# Side chains at the interface of a minibinder and a lipocalin-like protein

The target was a lipocalin-like domain-containing protein from Bacteroidales, possibly a single domain of it. Its site was a face of β-strands and adjoining loops, mixing aromatic, aliphatic and polar side chains.

Target sequence: MNFKGSHVLLLFFLSNLLFLSCSDDKDILKLDAESLKQTSWSGQHIESYNGGENVLYSEVGIIFYTTETGRYDLKYETDVDPSITEFEYFVDGKLLFIKNNISLGGYWLLIEKSKDKMVLEQSSGGEYSYKATLILERRH

Starting binder, 73 residues in three helices: NLLGLVLTIKIPRFLFYMETEPGGDEEAKAELEKEIKELLEKAQKTVAAGESLEDIKEQVKALKKKIEEVFSQ

Co-folded model of the target and the binder:
């Protein structure tokens, strides 16, 4: 007898395994300060206001020196040179908190992560809807 | 034009920072929030009118320092 019923179960099983593989990416969607330390990242900093009517792009680089400290550089098109800021930080699950810093400070939510990419986001509710996104690629 | 966009994004960023950064004297923060909102309106009008942005730039710089001082204590 051929494997007609067996093929259906196998395809269904494989289909379920593929779904489990996709959800495995969500299981590793977290930040770990030991993994971040001594890493360097570059990418885009995207800011929007008023539901996206005002969108501004800037170049960003971030170096995580230790499990608690780092440095970022930020450059808008109107800048001749990047501004450079040393910062303190901590992580907690999907959250990165950059301490006491007007430009990049606050809680950032990790929304995408791979070996060489991170996407983090912050937003406010209420009257003045501000949103910022960091799209970062690992520097080697 | 690009300078205007930069300045008008930084001001709402200040409100976000004020709302989310822990600390700072509540009365001082309330006064600064009012100042920030007034500057945003002024900046938007200045951009729309095509007027010089030098005064807005200086006021944004001064306001940033005031905010930093509130959260340094």
């Amino acid at each position: 007898m051929n494997f007609k019923g067996s093929h259906v179960l196998l395809l269904f099983f494989l289909s379920n395994l593929l779904f489990l593989s996709c959800s495995d990416d969500k299981d590793i969607l977290k930040l770990d300060a030991e993994s971040l330390k001594q890493t360097s990242w570059s990418g885009q900093h995207i800011e929007s206001y008023n539901g996206g009517e005002n969108v501004l792009y800037s170049e960003v680089g971030i170096i995580f020196y230790t499990t608690e400290t780092g440095r970022y550089d930020l450059k808008y098109e109107t800048d001749v040179d990047p501004s450079i800021t040393e910062f303190e930080y901590f992580v907690d699950g999907k959250l990165l908190f950059i301490k006491n810093n007007i430009s990049l400070g606050g809680y950032w939510l990790l929304i995408e992560k791979s070996k060489d990419k991170m996407v983090l986001e912050q937003s406010s509710g209420g009257e003045y809807s501000y949103k910022a996104t960091l799209i970062l690629e690992r520097r080697h | 034009n690009l300078l205007g966009l930069v300045l008008t994004i930084k001001i709402p960023r200040f409100l976000f920072y004020m709302e989310t950064e822990p600390g700072g004297d509540e009365e001082a923060k309330a006064e600064l929030e009012k100042e920030i909102k007034e500057l945003l309106e002024k900046a938007q009008k200045t951009v729309a009118a095509g007027e010089s942005l030098e005064d807005i730039k200086e006021q944004v710089k001064a306001l940033k320092k005031k905010i930093e001082e509130v959260f340094s204590q």

The binder's first helix lay across the site, from target E77 and T78, past L56 and Y49, to Q122 and Y130. The loop after it reached target F97 and N100, while helix 2 met target Y128 and helix 3 met target I102.

All structures and effects on binding here were computed, and none was tested by experiment. Each design made its replacements in the running best, initially the starting binder, and was compared with it.

## The first helix and the contact from helix 3

The first design, I9→F, replaced a helix 1 isoleucine that rested against target E47, S48, N54 and L56. This variant was predicted to be the weaker binder and was not kept. The ring added target Y49 and V55, but binder L5 lost target N54 and binder Y17 lost its hydrogen bond to target N100. The extra bulk may have shifted the helix, so touching more residues need not mean a better fit.

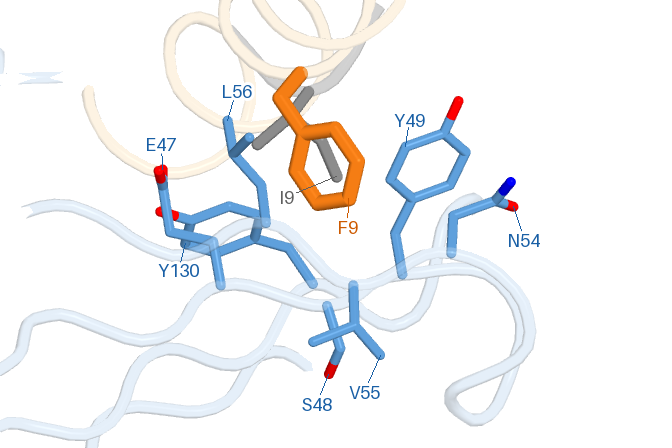
I9→F near target E47, Y49, N54 and L56, with the old side chain gray, the new one orange and target residues blue. These views use one predicted model apiece and draw its polar contacts as dashes; the description keeps to bonds found in a majority of the models.

E68→Q changed a helix 3 glutamate lying against target I102. Predicted binding held steady, and the running best stayed. The glutamine only grazed I102, suggesting that neither this contact nor the charge mattered much.

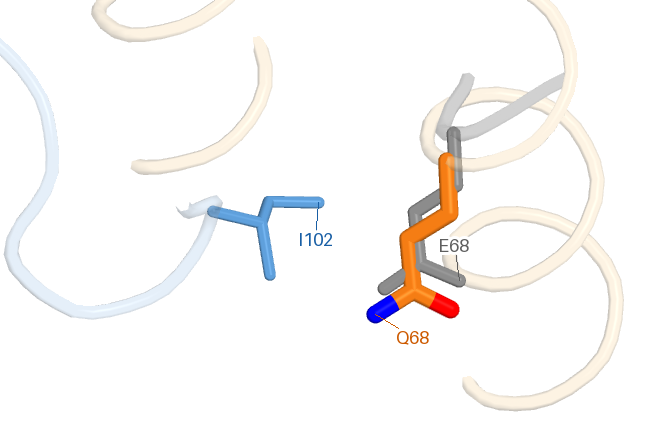
E68→Q beside target I102.

T8→I altered a helix 1 threonine with no lasting target contact. The models suggested that this binder may well bind more avidly, and it became the running best. The isoleucine merely brushed target N54, and binder V6 lost target Y76, so the contacts did not explain the gain.

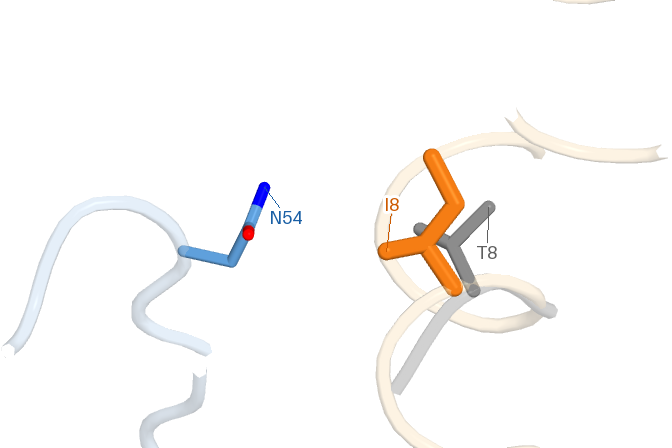
T8→I beside target N54.

F16→L replaced a helix 1 ring set against target Q122, S123, S124 and Y130. The variant was predicted to be much the weaker binder and was dropped. Leucine kept these neighbors except S123. A broad, flat ring probably covered this patch in a way that a smaller, branched side chain could not.

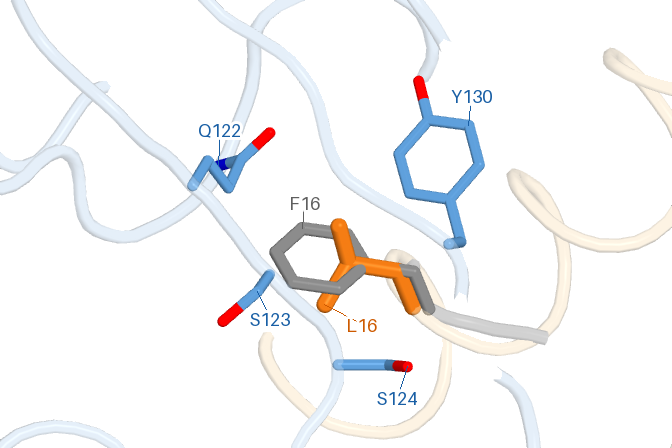
F16→L with target Q122, S123, S124 and Y130, the old binder laid onto the new pose.

## The strand face and the loop from N100

I9→W + E21→D changed both the isoleucine on the target's strands and a loop glutamate that hydrogen-bonded to the backbone of target N100. Predicted binding was far lower, and the pair was discarded. The binder could not be placed reliably on the target. Tryptophan may have crowded the strands, or the shorter aspartate may have fallen short of N100, but the two effects could not be separated.

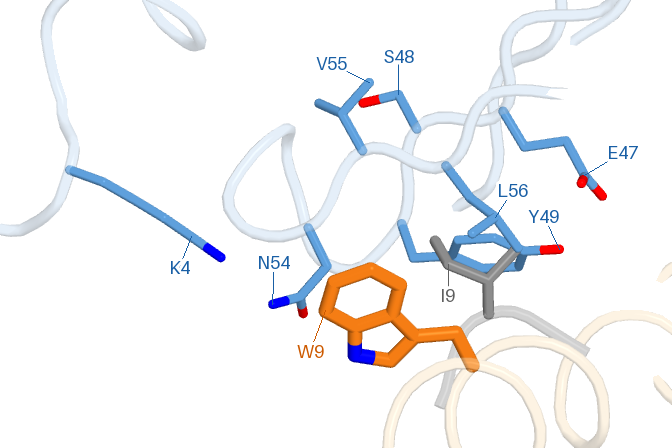
I9→W near target E47, Y49, N54 and L56.

L3→G + Y17→Q replaced two helix 1 residues: a leucine that skimmed target T78, and a tyrosine that hydrogen-bonded to target N100 and leaned on N101 and I102. This binder was expected to bind far less avidly and was set aside. Its modeled position on the target was too uncertain to read. Glycine tends to loosen helices and glutamine lacks a ring, so either could have contributed.

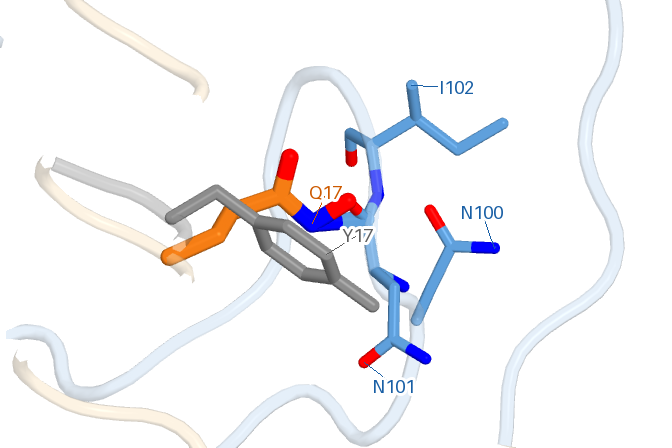
Y17→Q near target N100, N101 and I102.

I9→K put a charge where isoleucine met target E47, S48, N54 and L56. The variant was computed to be a much weaker binder and was not kept. Lysine lay along target Y49, V55 and L56 and hydrogen-bonded to the V55 backbone, but formed no salt bridge with E47. Binder L5 also lost target N54 and L56. A long, charged chain seemed a poor substitute for compact nonpolar packing.

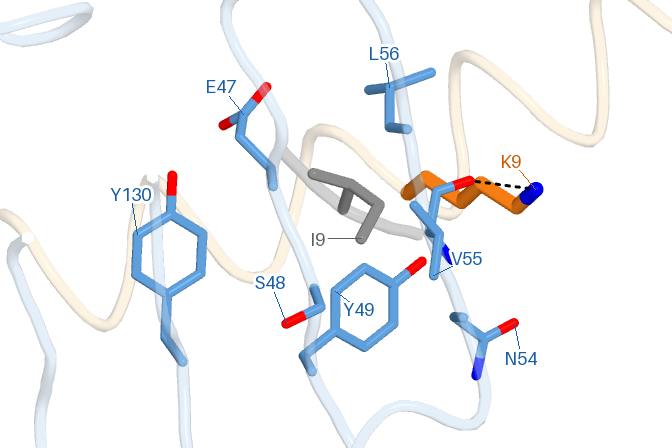
I9→K among target E47, Y49, V55 and L56.

E21→K reversed the charge of the loop residue that touched target N100 and bonded to its backbone. Predicted binding was far lower, leaving the running best unchanged. Lysine still hydrogen-bonded to N100, though the backbone bond was gone. A positive charge near target K99 may have been unfavorable. As with I9→K, a new salt bridge between binder K37 and target E127 did not rescue the design.

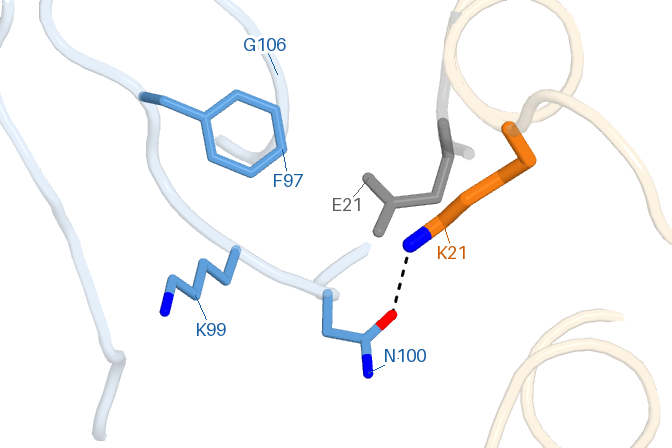
E21→K near target F97, K99, N100 and G106.

A28→E changed a helix 2 alanine that stood clear of the target. This binder was expected to bind much as before and was not adopted. The glutamate made no lasting target contact either, which probably explained the tolerance.

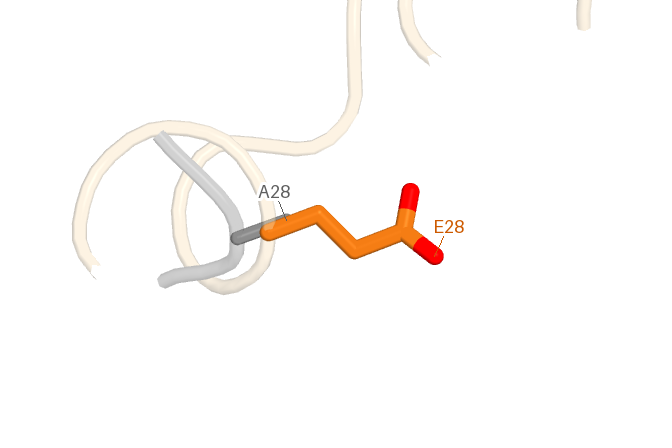
A28→E, with no target residue close enough to be drawn.

R13→Q + I67→L changed helices 1 and 3. The arginine had hydrogen-bonded to target Q122 and the backbone of I102, S103 and G105, and rested against Y130; the isoleucine had touched target I102. The variant was predicted to be far weaker and was dropped. Glutamine kept the bonds to I102 and S103 and added one to Y130, but lost G105 and Q122, while leucine still met I102. Losing arginine's reach and spread of hydrogen-bond donors was the likelier cause, though neither replacement was tried alone.

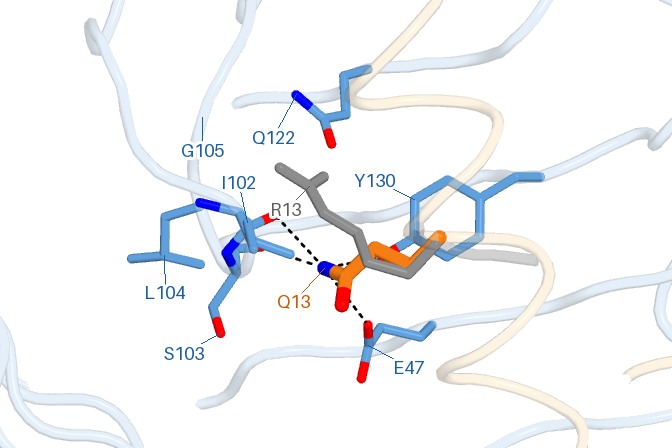
R13→Q with target I102, S103, G105, Q122 and Y130.

## Around target Y49, Y128 and F97

P12→Y replaced a helix 1 proline touching target Y49 and Y130. Predicted binding was higher, and this became the running best. The tyrosine lay against target Y49 and Y128, and binder I8 now met Y49 too. A long side chain plausibly filled the space between the two target rings. Removing proline, which cannot donate a backbone hydrogen bond, may also have helped the helix.

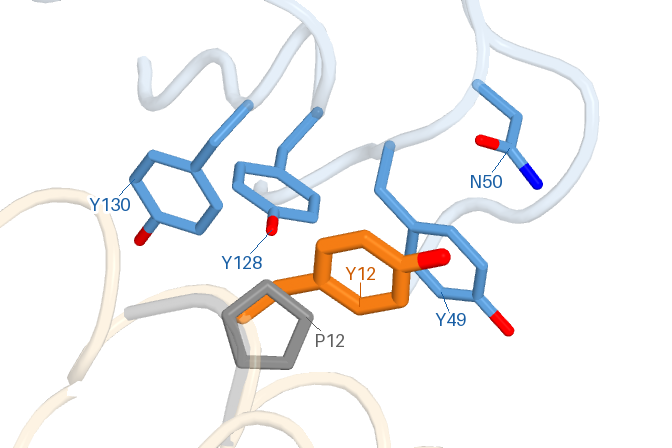
P12→Y near target Y49, N50, Y128 and Y130.

Y12→N shortened that new contact with target Y49 and Y128. The binder was expected to bind less avidly, so tyrosine stayed. Asparagine kept only Y49, and binder K37 also lost target Y128. This suggested that the side chain's reach mattered, beyond simply being rid of proline.

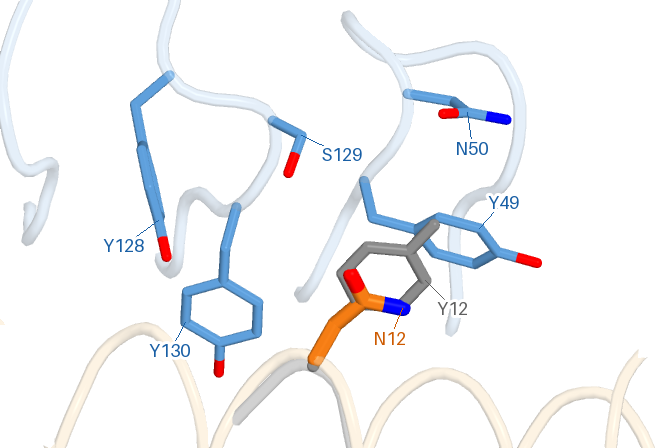
Y12→N near target Y49, N50 and Y128.

E21→M + E33→K replaced the loop glutamate bonded to the backbone of target N100 and a helix 2 glutamate with no lasting target contact. The variant was predicted to be the stronger binder, and both replacements entered the running best. Methionine settled against target F97 and G106, K33 made no steady contact, and binder Y12 gained a hydrogen bond to target N50. Nonpolar packing against F97 may have outweighed the lost backbone bond, but the altered charge at position 33 could also have contributed.

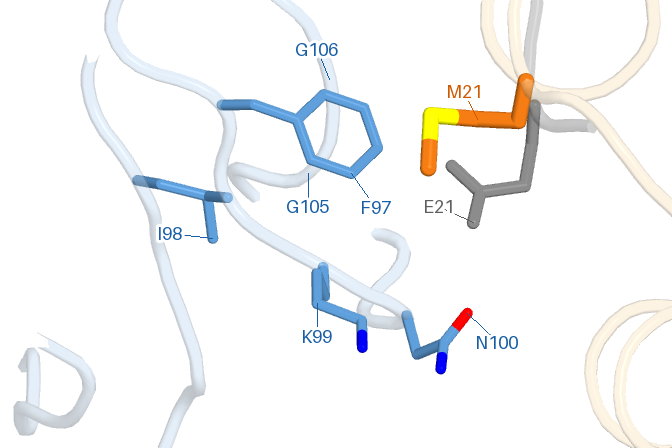
E21→M near target F97, N100 and G106.

Y12→R exchanged the tyrosine that now touched target Y49, N50 and Y128 and hydrogen-bonded to N50. Predicted binding was about level, and tyrosine was retained. Arginine lay against Y49 and bonded to the backbone of target S129. A ring was apparently not essential here, provided the side chain was long enough to find a partner beyond Y49.

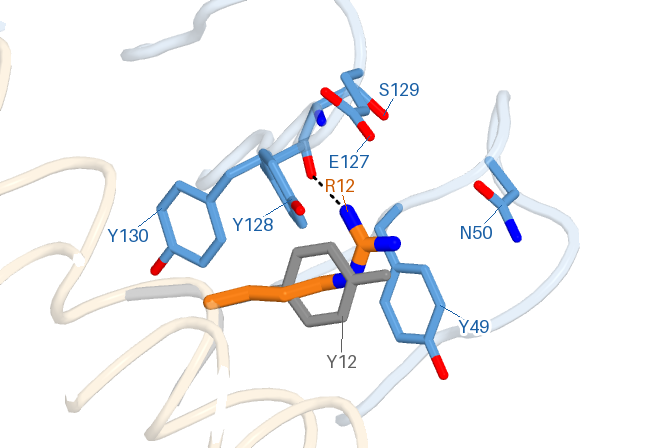
Y12→R near target Y49, N50, Y128 and S129.

## The center and flanks of the site

I9→L + P22→L changed the isoleucine, now against target E47, Y49 and L56, and a loop proline resting on target F97. This binder was expected to bind far less avidly and was discarded. L9 kept the same partners, whereas L22 lost F97. Giving up proline's rigidity may have unsettled the loop, although leucine's different branching at position 9 could also have been responsible.

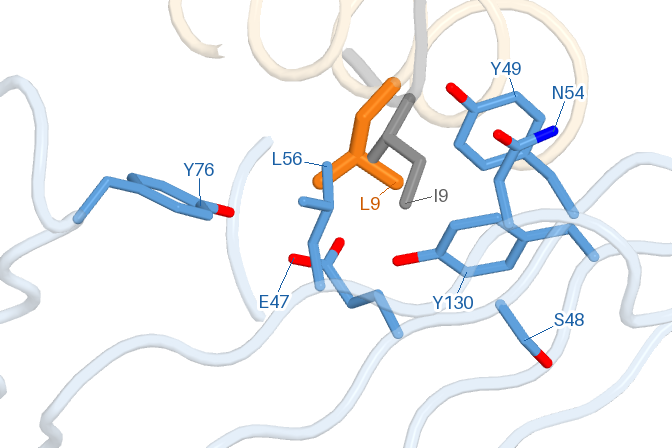
I9→L near target E47, Y49 and L56.

Y17→D replaced the ring lying against target N101 and I102. The variant was predicted to be the weaker binder and was not kept. Aspartate touched only I102, and binder M21 lost target F97 and G106. The tyrosine probably both covered the target loop and helped position the binder's own loop, which a short polar side chain could not do.

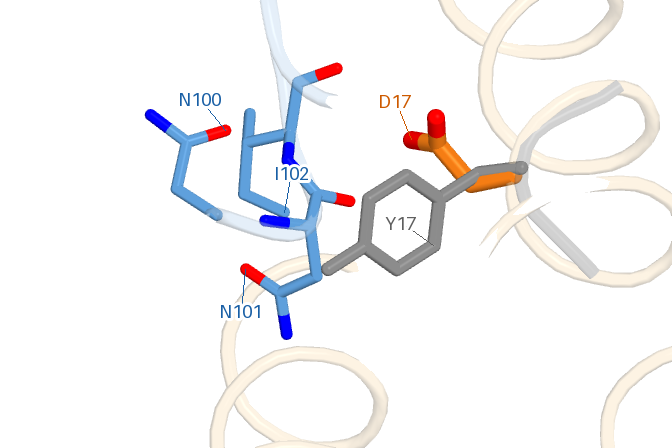
Y17→D near target N100, N101 and I102.

Y12→N + P22→A removed the tyrosine contacting target Y49, N50 and Y128 and the proline on target F97. Predicted binding was lower, and the running best stood. Asparagine again kept only Y49, and alanine lost F97. Since Y12→N alone had already lowered predicted binding, the alanine's share was unclear.

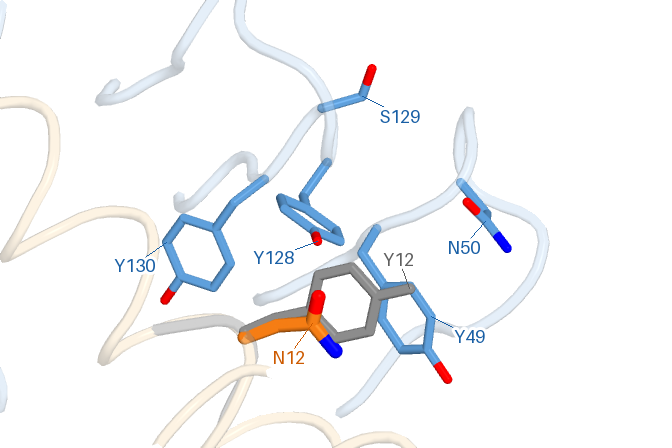
Y12→N near target Y49, N50 and Y128.

L40→V trimmed a helix 2 leucine touching target Y128. The binder was expected to bind about as before, and the replacement was not adopted. Valine still reached Y128, and binder E41 gained a hydrogen bond to it. This flank seemed to accept either nonpolar side chain.

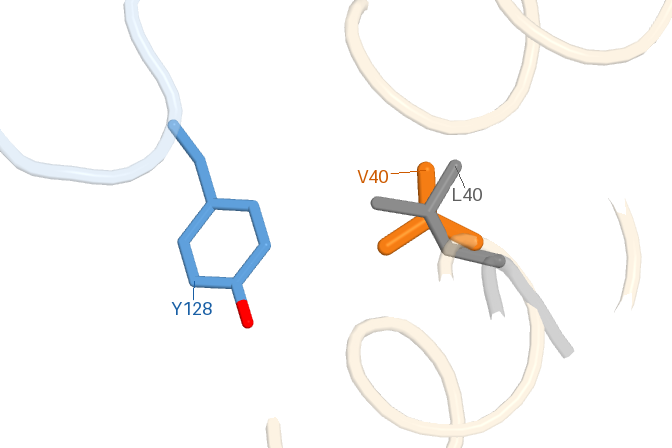
L40→V beside target Y128.

## What the target wants from a binder

The best design overall carried T8→I + P12→Y + E21→M + E33→K. It was predicted to bind far more strongly than the starting binder, with a confidently modeled interface.

Final binder: NLLGLVLIIKIYRFLFYMETMPGGDEEAKAELKKEIKELLEKAQKTVAAGESLEDIKEQVKALKKKIEEVFSQ

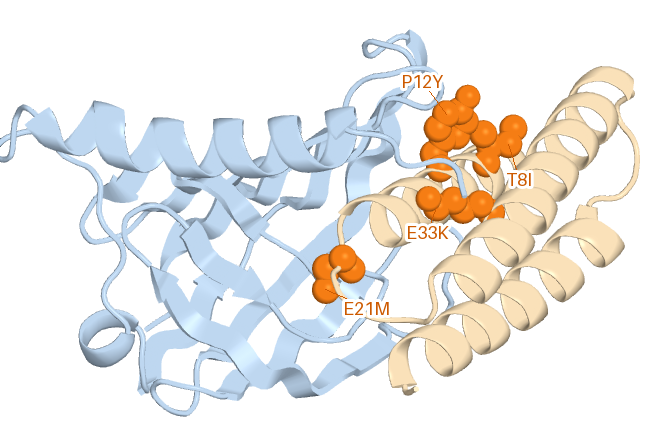
The final complex, with the target pale blue, the binder pale orange and side chains that differ from the start as orange spheres.

The predictions favored an interface carried by helix 1. Binder position 9 suited a compact, branched isoleucine against target E47, Y49 and L56. Position 12 needed length, with tyrosine or arginine reaching past target Y49. Aromatic rings were preferred at 16, against target Q122 through S124 and Y130, and at 17, against target N101 and I102. Isoleucine was favored over threonine at 8, for reasons the contacts left open.

With less certainty, because the evidence came from paired replacements, the models favored arginine at 13 to bond with target Q122 and the loop backbone from I102 to G105. The same caution applied to methionine at 21 and proline at 22 against target F97. Binder positions 28, 40 and 68 each tolerated the one replacement tried.

The predictions argued against a bulky ring or lysine at 9, proline or a short polar residue at 12, leucine at 16, aspartate at 17 and lysine at 21. Across the site, they favored side chains of fitting shape and reach over those that merely added contacts.